Q: A phenylalanine sits in a loop of the target, a HIT family protein from Candidatus Bathyarchaeota, near an acidic N-terminus. What are the sequences?

A: Target: MAEESCIFCRIAEKKASASIVYEDNVAMAFLDIHPLNEGHTLVIPKRHYAFIYEVPEEEVAHLYKLVKKVALAVKKSVKPGGITIAQQNERAAGQDIFHVHVHVIPRYEGQKLPRFEEVQEVGRARLDEVAKKLKQHI

Starting antibody Fv: VH: QVQLQQSGAELVKPGASVKLSCKASGYIRSIYILYWVKQRPGQGLEWIGEIIIYDGKANFNEKFKSKATLTVDKSSSTAYMQLSSLTSEDSAVYYCTRHNYFDYWGQGTLVTVSA VL: DIQMTQSPASLSVSVGETVTITCRASENVGKSLAWYQQKQGKSPQLLVYAVSYLADGVPSRFSGSGSGTQYSLKINSLQSEDFGSYYCQHGRSKPQTFGGGTKLEIK

Backbone model:
Amino acid sequence: MAEESCIFCRIAEKKASASIVYEDNVAMAFLDIHPLNEGHTLVIPKRHYAFIYEVPEEEVAHLYKLVKKVALAVKKSVKPGGITIAQQNERAAGQDIFHVHVHVIPRYEGQKLPRFEEVQEVGRARLDEVAKKLKQHI
Amino acid sequence: QVQLQQSGAELVKPGASVKLSCKASGYIRSIYILYWVKQRPGQGLEWIGEIIIYDGKANFNEKFKSKATLTVDKSSSTAYMQLSSLTSEDSAVYYCTRHNYFDYWGQGTLVTVSA
Amino acid sequence: DIQMTQSPASLSVSVGETVTITCRASENVGKSLAWYQQKQGKSPQLLVYAVSYLADGVPSRFSGSGSGTQYSLKINSLQSEDFGSYYCQHGRSKPQTFGGGTKLEIK
């Protein structure tokens, strides 16, 4: 069920722009517009669930299969030293969009990650190019 | 730690236009959609419309489609609402608020339309 | 449009009492239901989101419940700072609509 107050619901319904990497009937993956590193991808259920506690087990399983698929595509596309997978629930854990989303973040040896609040927005054209690379390996 | 600062009160004549602003500060990367809400004196809250900050795409309550125009200036983190062809029915407080359960609201801008 | 019918329109009660405000949606809004408090001359503040989750800093004497088309906000052991207006709101579809409000006054 969609929520008008939710940017991720808008993206799932194609009412907001996104650089989409993968989509099926129940889930999608698209690039973060404030990436911690190039290739930083978000994986979401299309239905609105604020927290993991609300997601049916079958949908959690489906979502994480997509997370794995995306992680492999990121690894092949931008060739990181490793991948961080993170999912936050509630404000105390750092969640700022109340729609379940899993971060797939490429990491590099010796690199300090900036804090989320320090990262810059990346333009649509560059994100679309990165998404094209990821699609080739998904 | 988001703050939404709205422009000051407006006293305007019928038929004129007014442009209200809503400036975001603090953790602004958590703001993807800004919403505008109207409240006439002694009345409830009405949803006017929205604008997606990163792509400028706006959508409206059909009731306000010909009344309101929404824009955003990303360089200043400021959203704008222009209200046109003002009448006494447009006299209200106008709020901006953000997506995902309107958890942060601007302080409101009073618009008074009088002859 | 989904209409939100809120009752009562006003309520005069004493500190320490328990109150329940109800909100009926003309269509199923599922979990897309929030409650706001508005003090005289101030902006609305989020109290409850997704039917039953308390916003940051909201005291536990507030609780939300409901499903489908029937929703409630309950305030146990009412405090002096709880007086003001309360609104329900659905976020299911466009336009998002608010209930007509409930004014909670000191008896």

Structures and outcomes here come from computation, not measurement. Numbering is sequential along each chain. HC and LC mark the antibody's heavy and light chains; unmarked residues are the target's.

Q: What does the first round, HC Ser30Asp, HC Tyr54Val and LC Gly91Arg, do?

A: Predicted binding is much weaker. Originally, HC Ser30 touches Asp96, HC Tyr54 in CDR-H2 covers Ile7 and Ile33, and LC Gly91 hydrogen-bonds to Glu4's backbone. The mutant has no reliable pose, so the cause is unclear.

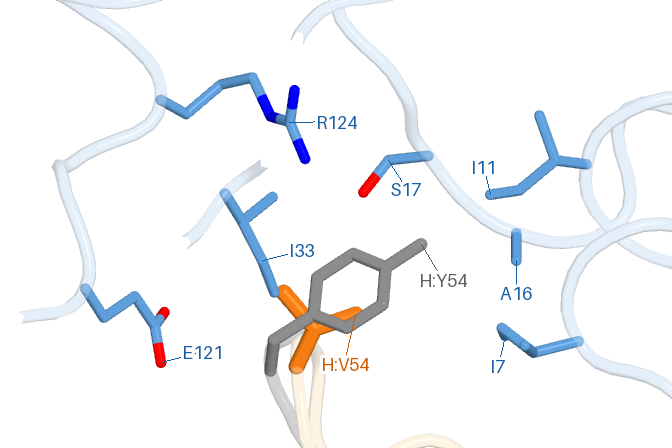
HC Tyr54Val near Ile7, Ser17 and Ile33, with old side chain gray, new orange and target blue. The close-ups each come from a single predicted structure, whose polar contacts are dashed; only those that persist from model to model count as bonds in the text.

Q: And HC Asp55Glu, HC Asn100Gln and LC Arg92Ile?

A: They are predicted to be beneficial, and become the running best. The longer HC Glu55 keeps its hydrogen bonds to Ser17 and adds packing there and on Ala16. In CDR-H3, HC Gln100 trades Ile97 contact for Cys6, still bonding to Phe98's backbone. LC Ile92 stays against Met1, adding Glu3 contact and a backbone bond to Glu4. Closer packing may help, but no mutation is isolated.

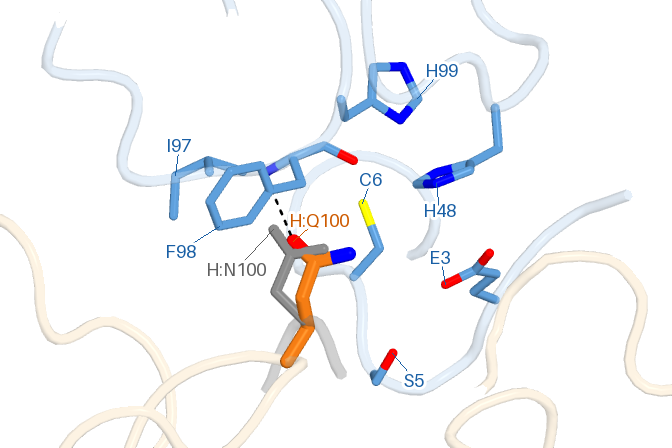
HC Asn100Gln beside Ser5, Cys6 and Phe98.

Q: Next, HC His99Gly, HC Gln100His and LC Lys94Ala?

A: The set is predicted to be neutral and is dropped. HC Gly99 surrenders contacts with Asp96 and Ile97, and LC Ala94 loses a salt bridge to Glu4. HC His100 preserves glutamine's contacts and adds a hydrogen bond to Glu3, perhaps compensating.

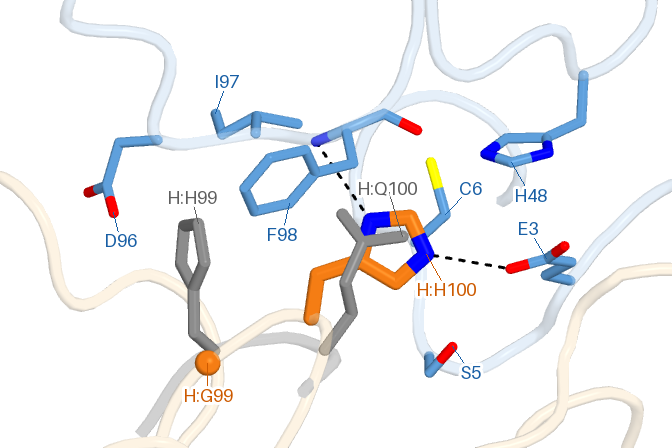
HC Gln100His and His99Gly near Glu3, Ile97 and Phe98.

Q: What about LC Lys94Leu and Gln96Leu, in CDR-L3?

A: Predicted binding is stronger, making this the running best. LC Lys94 pairs with Glu4 but sits near the positive Arg10. Leucine avoids that repulsion, packs against Glu4 and bonds to it through its backbone, while LC Leu96 maintains contact with Ser5. Neutral bulk may suit this spot, though the two mutations share the credit.

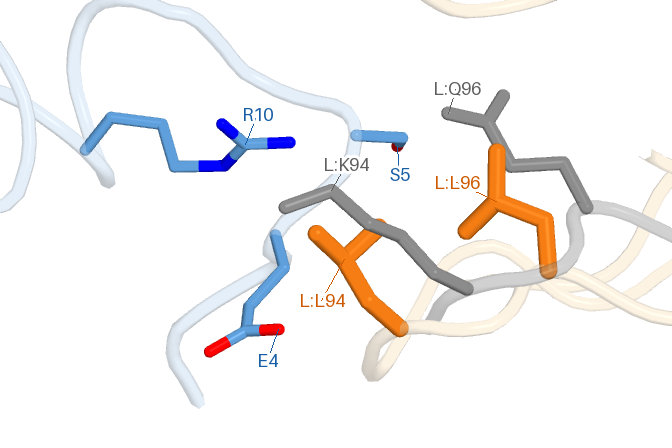
LC Lys94Leu and Gln96Leu beside Glu4, Ser5 and Arg10.

Q: How do HC Tyr27Leu and Tyr104Ala fare?

A: Predicted binding is about unchanged, so neither is kept. In CDR-H1, HC Tyr27 hydrogen-bonds to Asp96 and touches Phe116 and Glu117; leucine retains only Phe116. HC Tyr104 merely grazes Arg91, so alanine has little to lose.

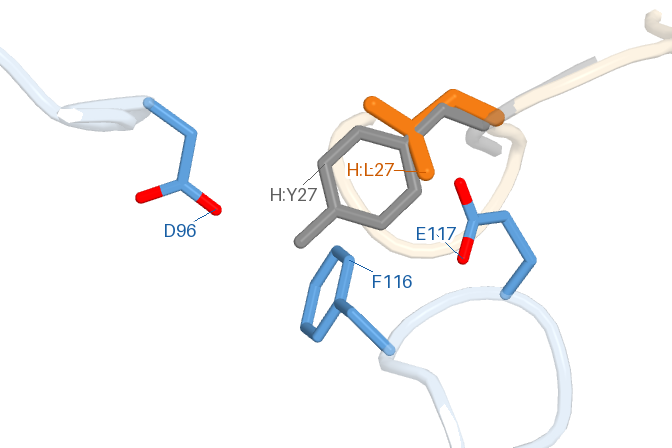
HC Tyr27Leu near Asp96, Phe116 and Glu117.

Q: And HC Tyr27Leu with LC Val29Leu?

A: This pair is predicted to be neutral too. HC Leu27 now rests on Glu117, and either residue at LC 29 only brushes Met1. The tyrosine's bond to Asp96 looks dispensable.

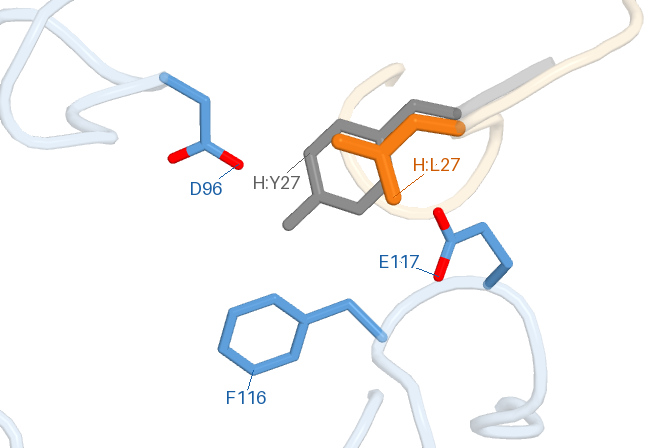
HC Tyr27Leu with Asp96, Phe116 and Glu117.

Q: What follows from HC Gln100Thr, LC Ser32Asn and LC Leu94Pro?

A: They are predicted to be strongly deleterious. The shorter HC Thr100 bonds to Ser5 but loses Cys6 and the bond to Phe98's backbone. LC Pro94, lacking an amide hydrogen, forfeits the backbone bond to Glu4. These losses plausibly outweigh LC Asn32's added bond to Ser5.

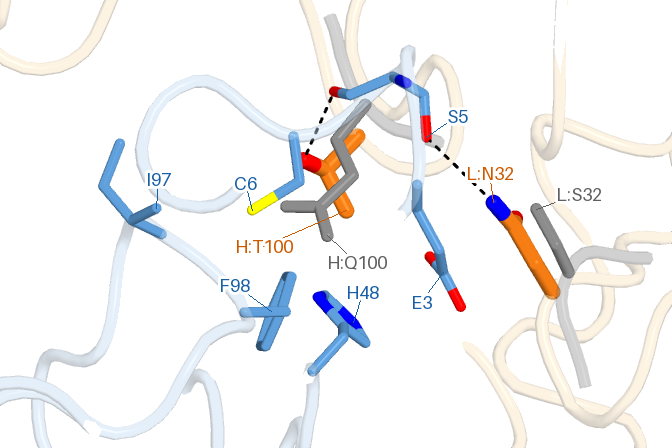
HC Gln100Thr and LC Ser32Asn near Glu3, Ser5 and Phe98.

Q: And HC Gln100Ser, LC Ile92Leu and LC Leu94Lys?

A: Predicted binding is weaker. HC Ser100 bonds to Ser5's backbone but reaches neither Cys6 nor Phe98, and LC Leu92 lets go of Met1 and Glu3. LC Lys94 regains its Glu4 salt bridge, apparently too little to offset the lost packing.

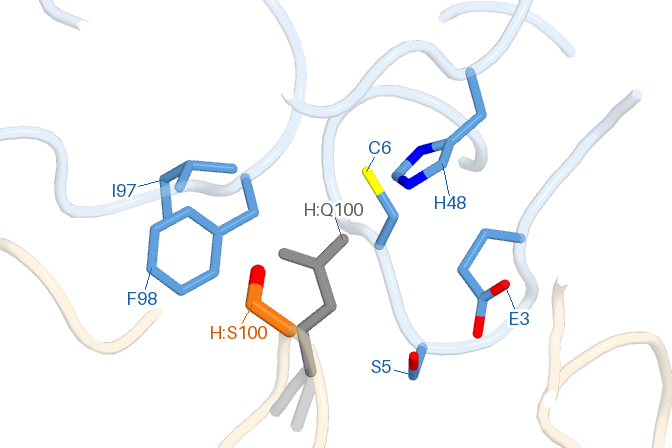
HC Gln100Ser near Ser5, Cys6 and Phe98.

Q: What of HC Tyr104Phe and LC Gly91Ile?

A: Predicted binding holds level, and the running best stands. HC Phe104 stays peripheral to Arg91. LC Ile91 adds packing on Glu3 and Ser5 but loses glycine's backbone bond to Glu4, while LC Leu96 leaves Ser5, seemingly an even trade.

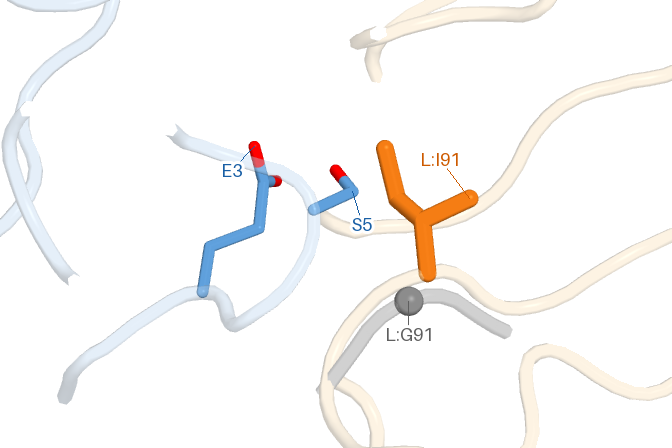
LC Gly91Ile beside Glu3 and Ser5.

Q: Then HC Arg29Phe and Tyr32Ile, in CDR-H1?

A: Predicted binding is far weaker. HC Arg29 forms a salt bridge with Asp32, bonds to His34's backbone and lies against Phe116 and Val119. HC Tyr32 covers Ile7, Ile33 and Ile97. Neither replacement holds a lasting contact, suggesting that the charge, the broad ring or both anchor this loop.

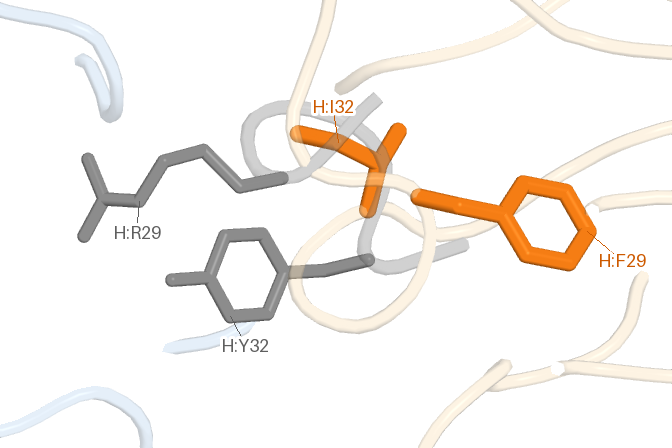
HC Arg29Phe and Tyr32Ile, with the old binder superimposed on the new pose.

Q: How about LC Gly30Ser and Ser32Asp, in CDR-L1?

A: These are predicted to be deleterious. LC Ser32 hydrogen-bonds to Glu3; aspartate bonds to Ser5 instead and puts a negative charge beside Glu3, a likely repulsion. LC 30 only skims the N-terminus either way.

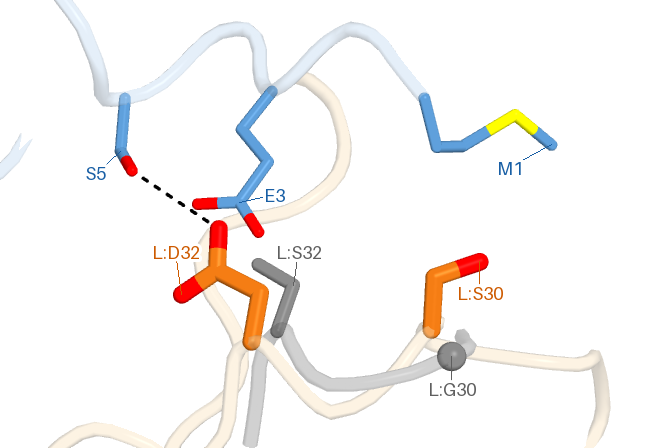
LC Ser32Asp and Gly30Ser near Met1, Glu3 and Ser5.

Q: And HC Arg29Tyr, LC Ile92Arg and LC Leu94Lys?

A: Predicted binding comes out weaker. HC Tyr29 still touches His34 and Val119 but cannot form the Asp32 salt bridge. LC Arg92 swaps Glu3 packing for a bond to Ala2's backbone, and LC Lys94 loses the backbone bond to Glu4. Any of these could contribute.

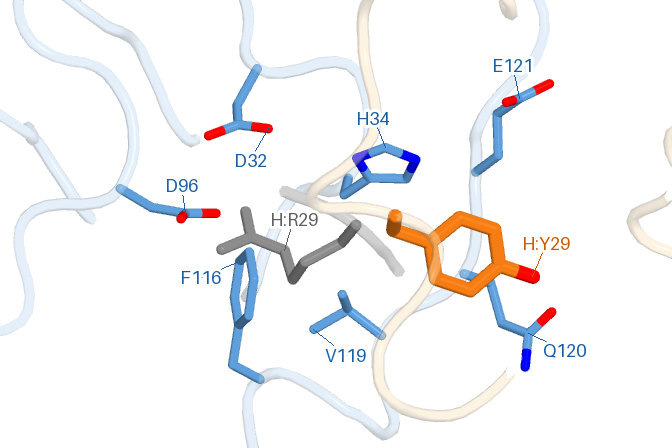
HC Arg29Tyr near Asp32, His34 and Val119.

Q: What happens with HC Tyr27Lys, Tyr35Phe and Tyr54Leu?

A: The combination is predicted to be highly deleterious. HC Lys27 hardly reaches Glu117, and HC Phe35 lacks the hydroxyl that bonds to Ser5's backbone. HC Leu54 keeps Ile33 and meets Glu121, but loses Ile7 and the bond to Ser17's backbone. Both missing hydroxyls may matter.

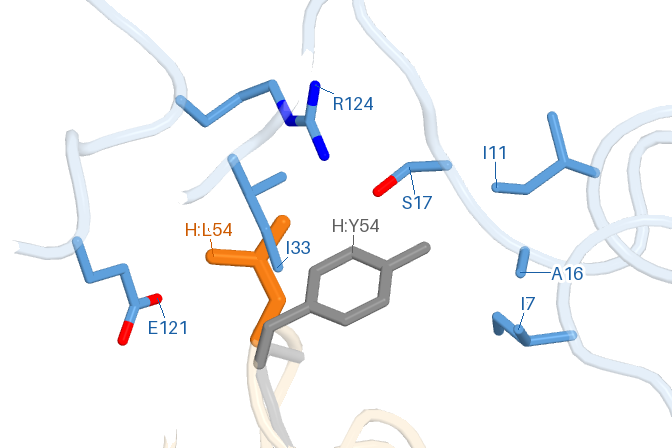
HC Tyr54Leu near Ile7, Ser17, Ile33 and Glu121.

Q: And HC Tyr54Val with Gln100Gly?

A: Predicted binding is much weaker. HC Val54 leaves Ile7, Ser17 and Ile33, only grazing Glu121 and Arg124. HC Gly100 makes a backbone bond to Ser5 but has no side chain for Cys6 or Phe98. Both probably lack the necessary reach.

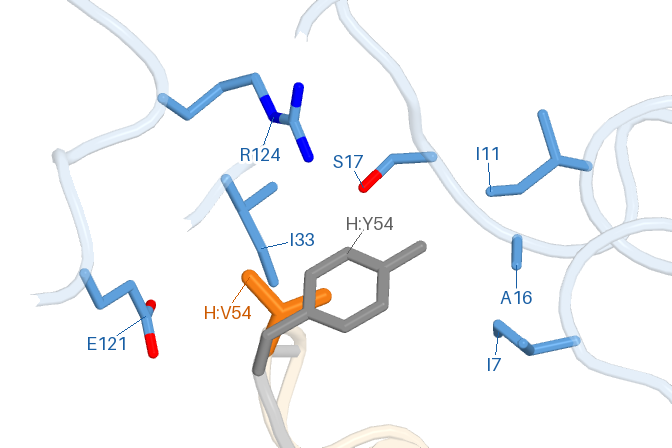
HC Tyr54Val near Ile7, Ile33, Glu121 and Arg124.

Q: Which design is best overall?

A: The one from round four, carrying HC Asp55Glu and Asn100Gln with LC Arg92Ile, Lys94Leu and Gln96Leu. Its predicted binding is stronger than the start's, and its interface is confidently modelled.

Final sequence: VH: QVQLQQSGAELVKPGASVKLSCKASGYIRSIYILYWVKQRPGQGLEWIGEIIIYEGKANFNEKFKSKATLTVDKSSSTAYMQLSSLTSEDSAVYYCTRHQYFDYWGQGTLVTVSA VL: DIQMTQSPASLSVSVGETVTITCRASENVGKSLAWYQQKQGKSPQLLVYAVSYLADGVPSRFSGSGSGTQYSLKINSLQSEDFGSYYCQHGISLPLTFGGGTKLEIK

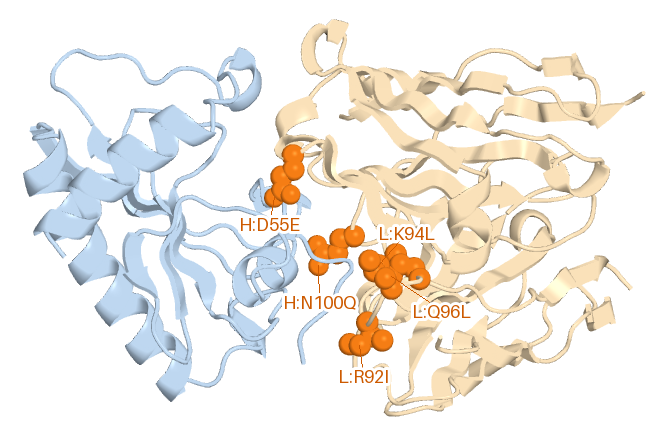
The final complex, target pale blue and binder pale orange, with mutated side chains as orange spheres.

Q: What does this target want from a binder?

A: Judging from grouped mutations, the predictions favor tyrosines at HC 32 and 54 over the isoleucine patch, arginine at HC 29 facing Asp32, and glutamate at HC 55 against Ser17. HC 100 suits a polar side chain long enough to reach Cys6 and Phe98's backbone, such as glutamine or perhaps histidine. Along the N-terminus, they favor isoleucine at LC 92 and leucines at LC 94 and 96, with backbone hydrogen bonds intact. HC 27 tolerates leucine, and HC 104 matters little. They disfavor shortening HC 54 or 100, aromatics at HC 29, an acid beside Glu3, and proline or lysine at LC 94.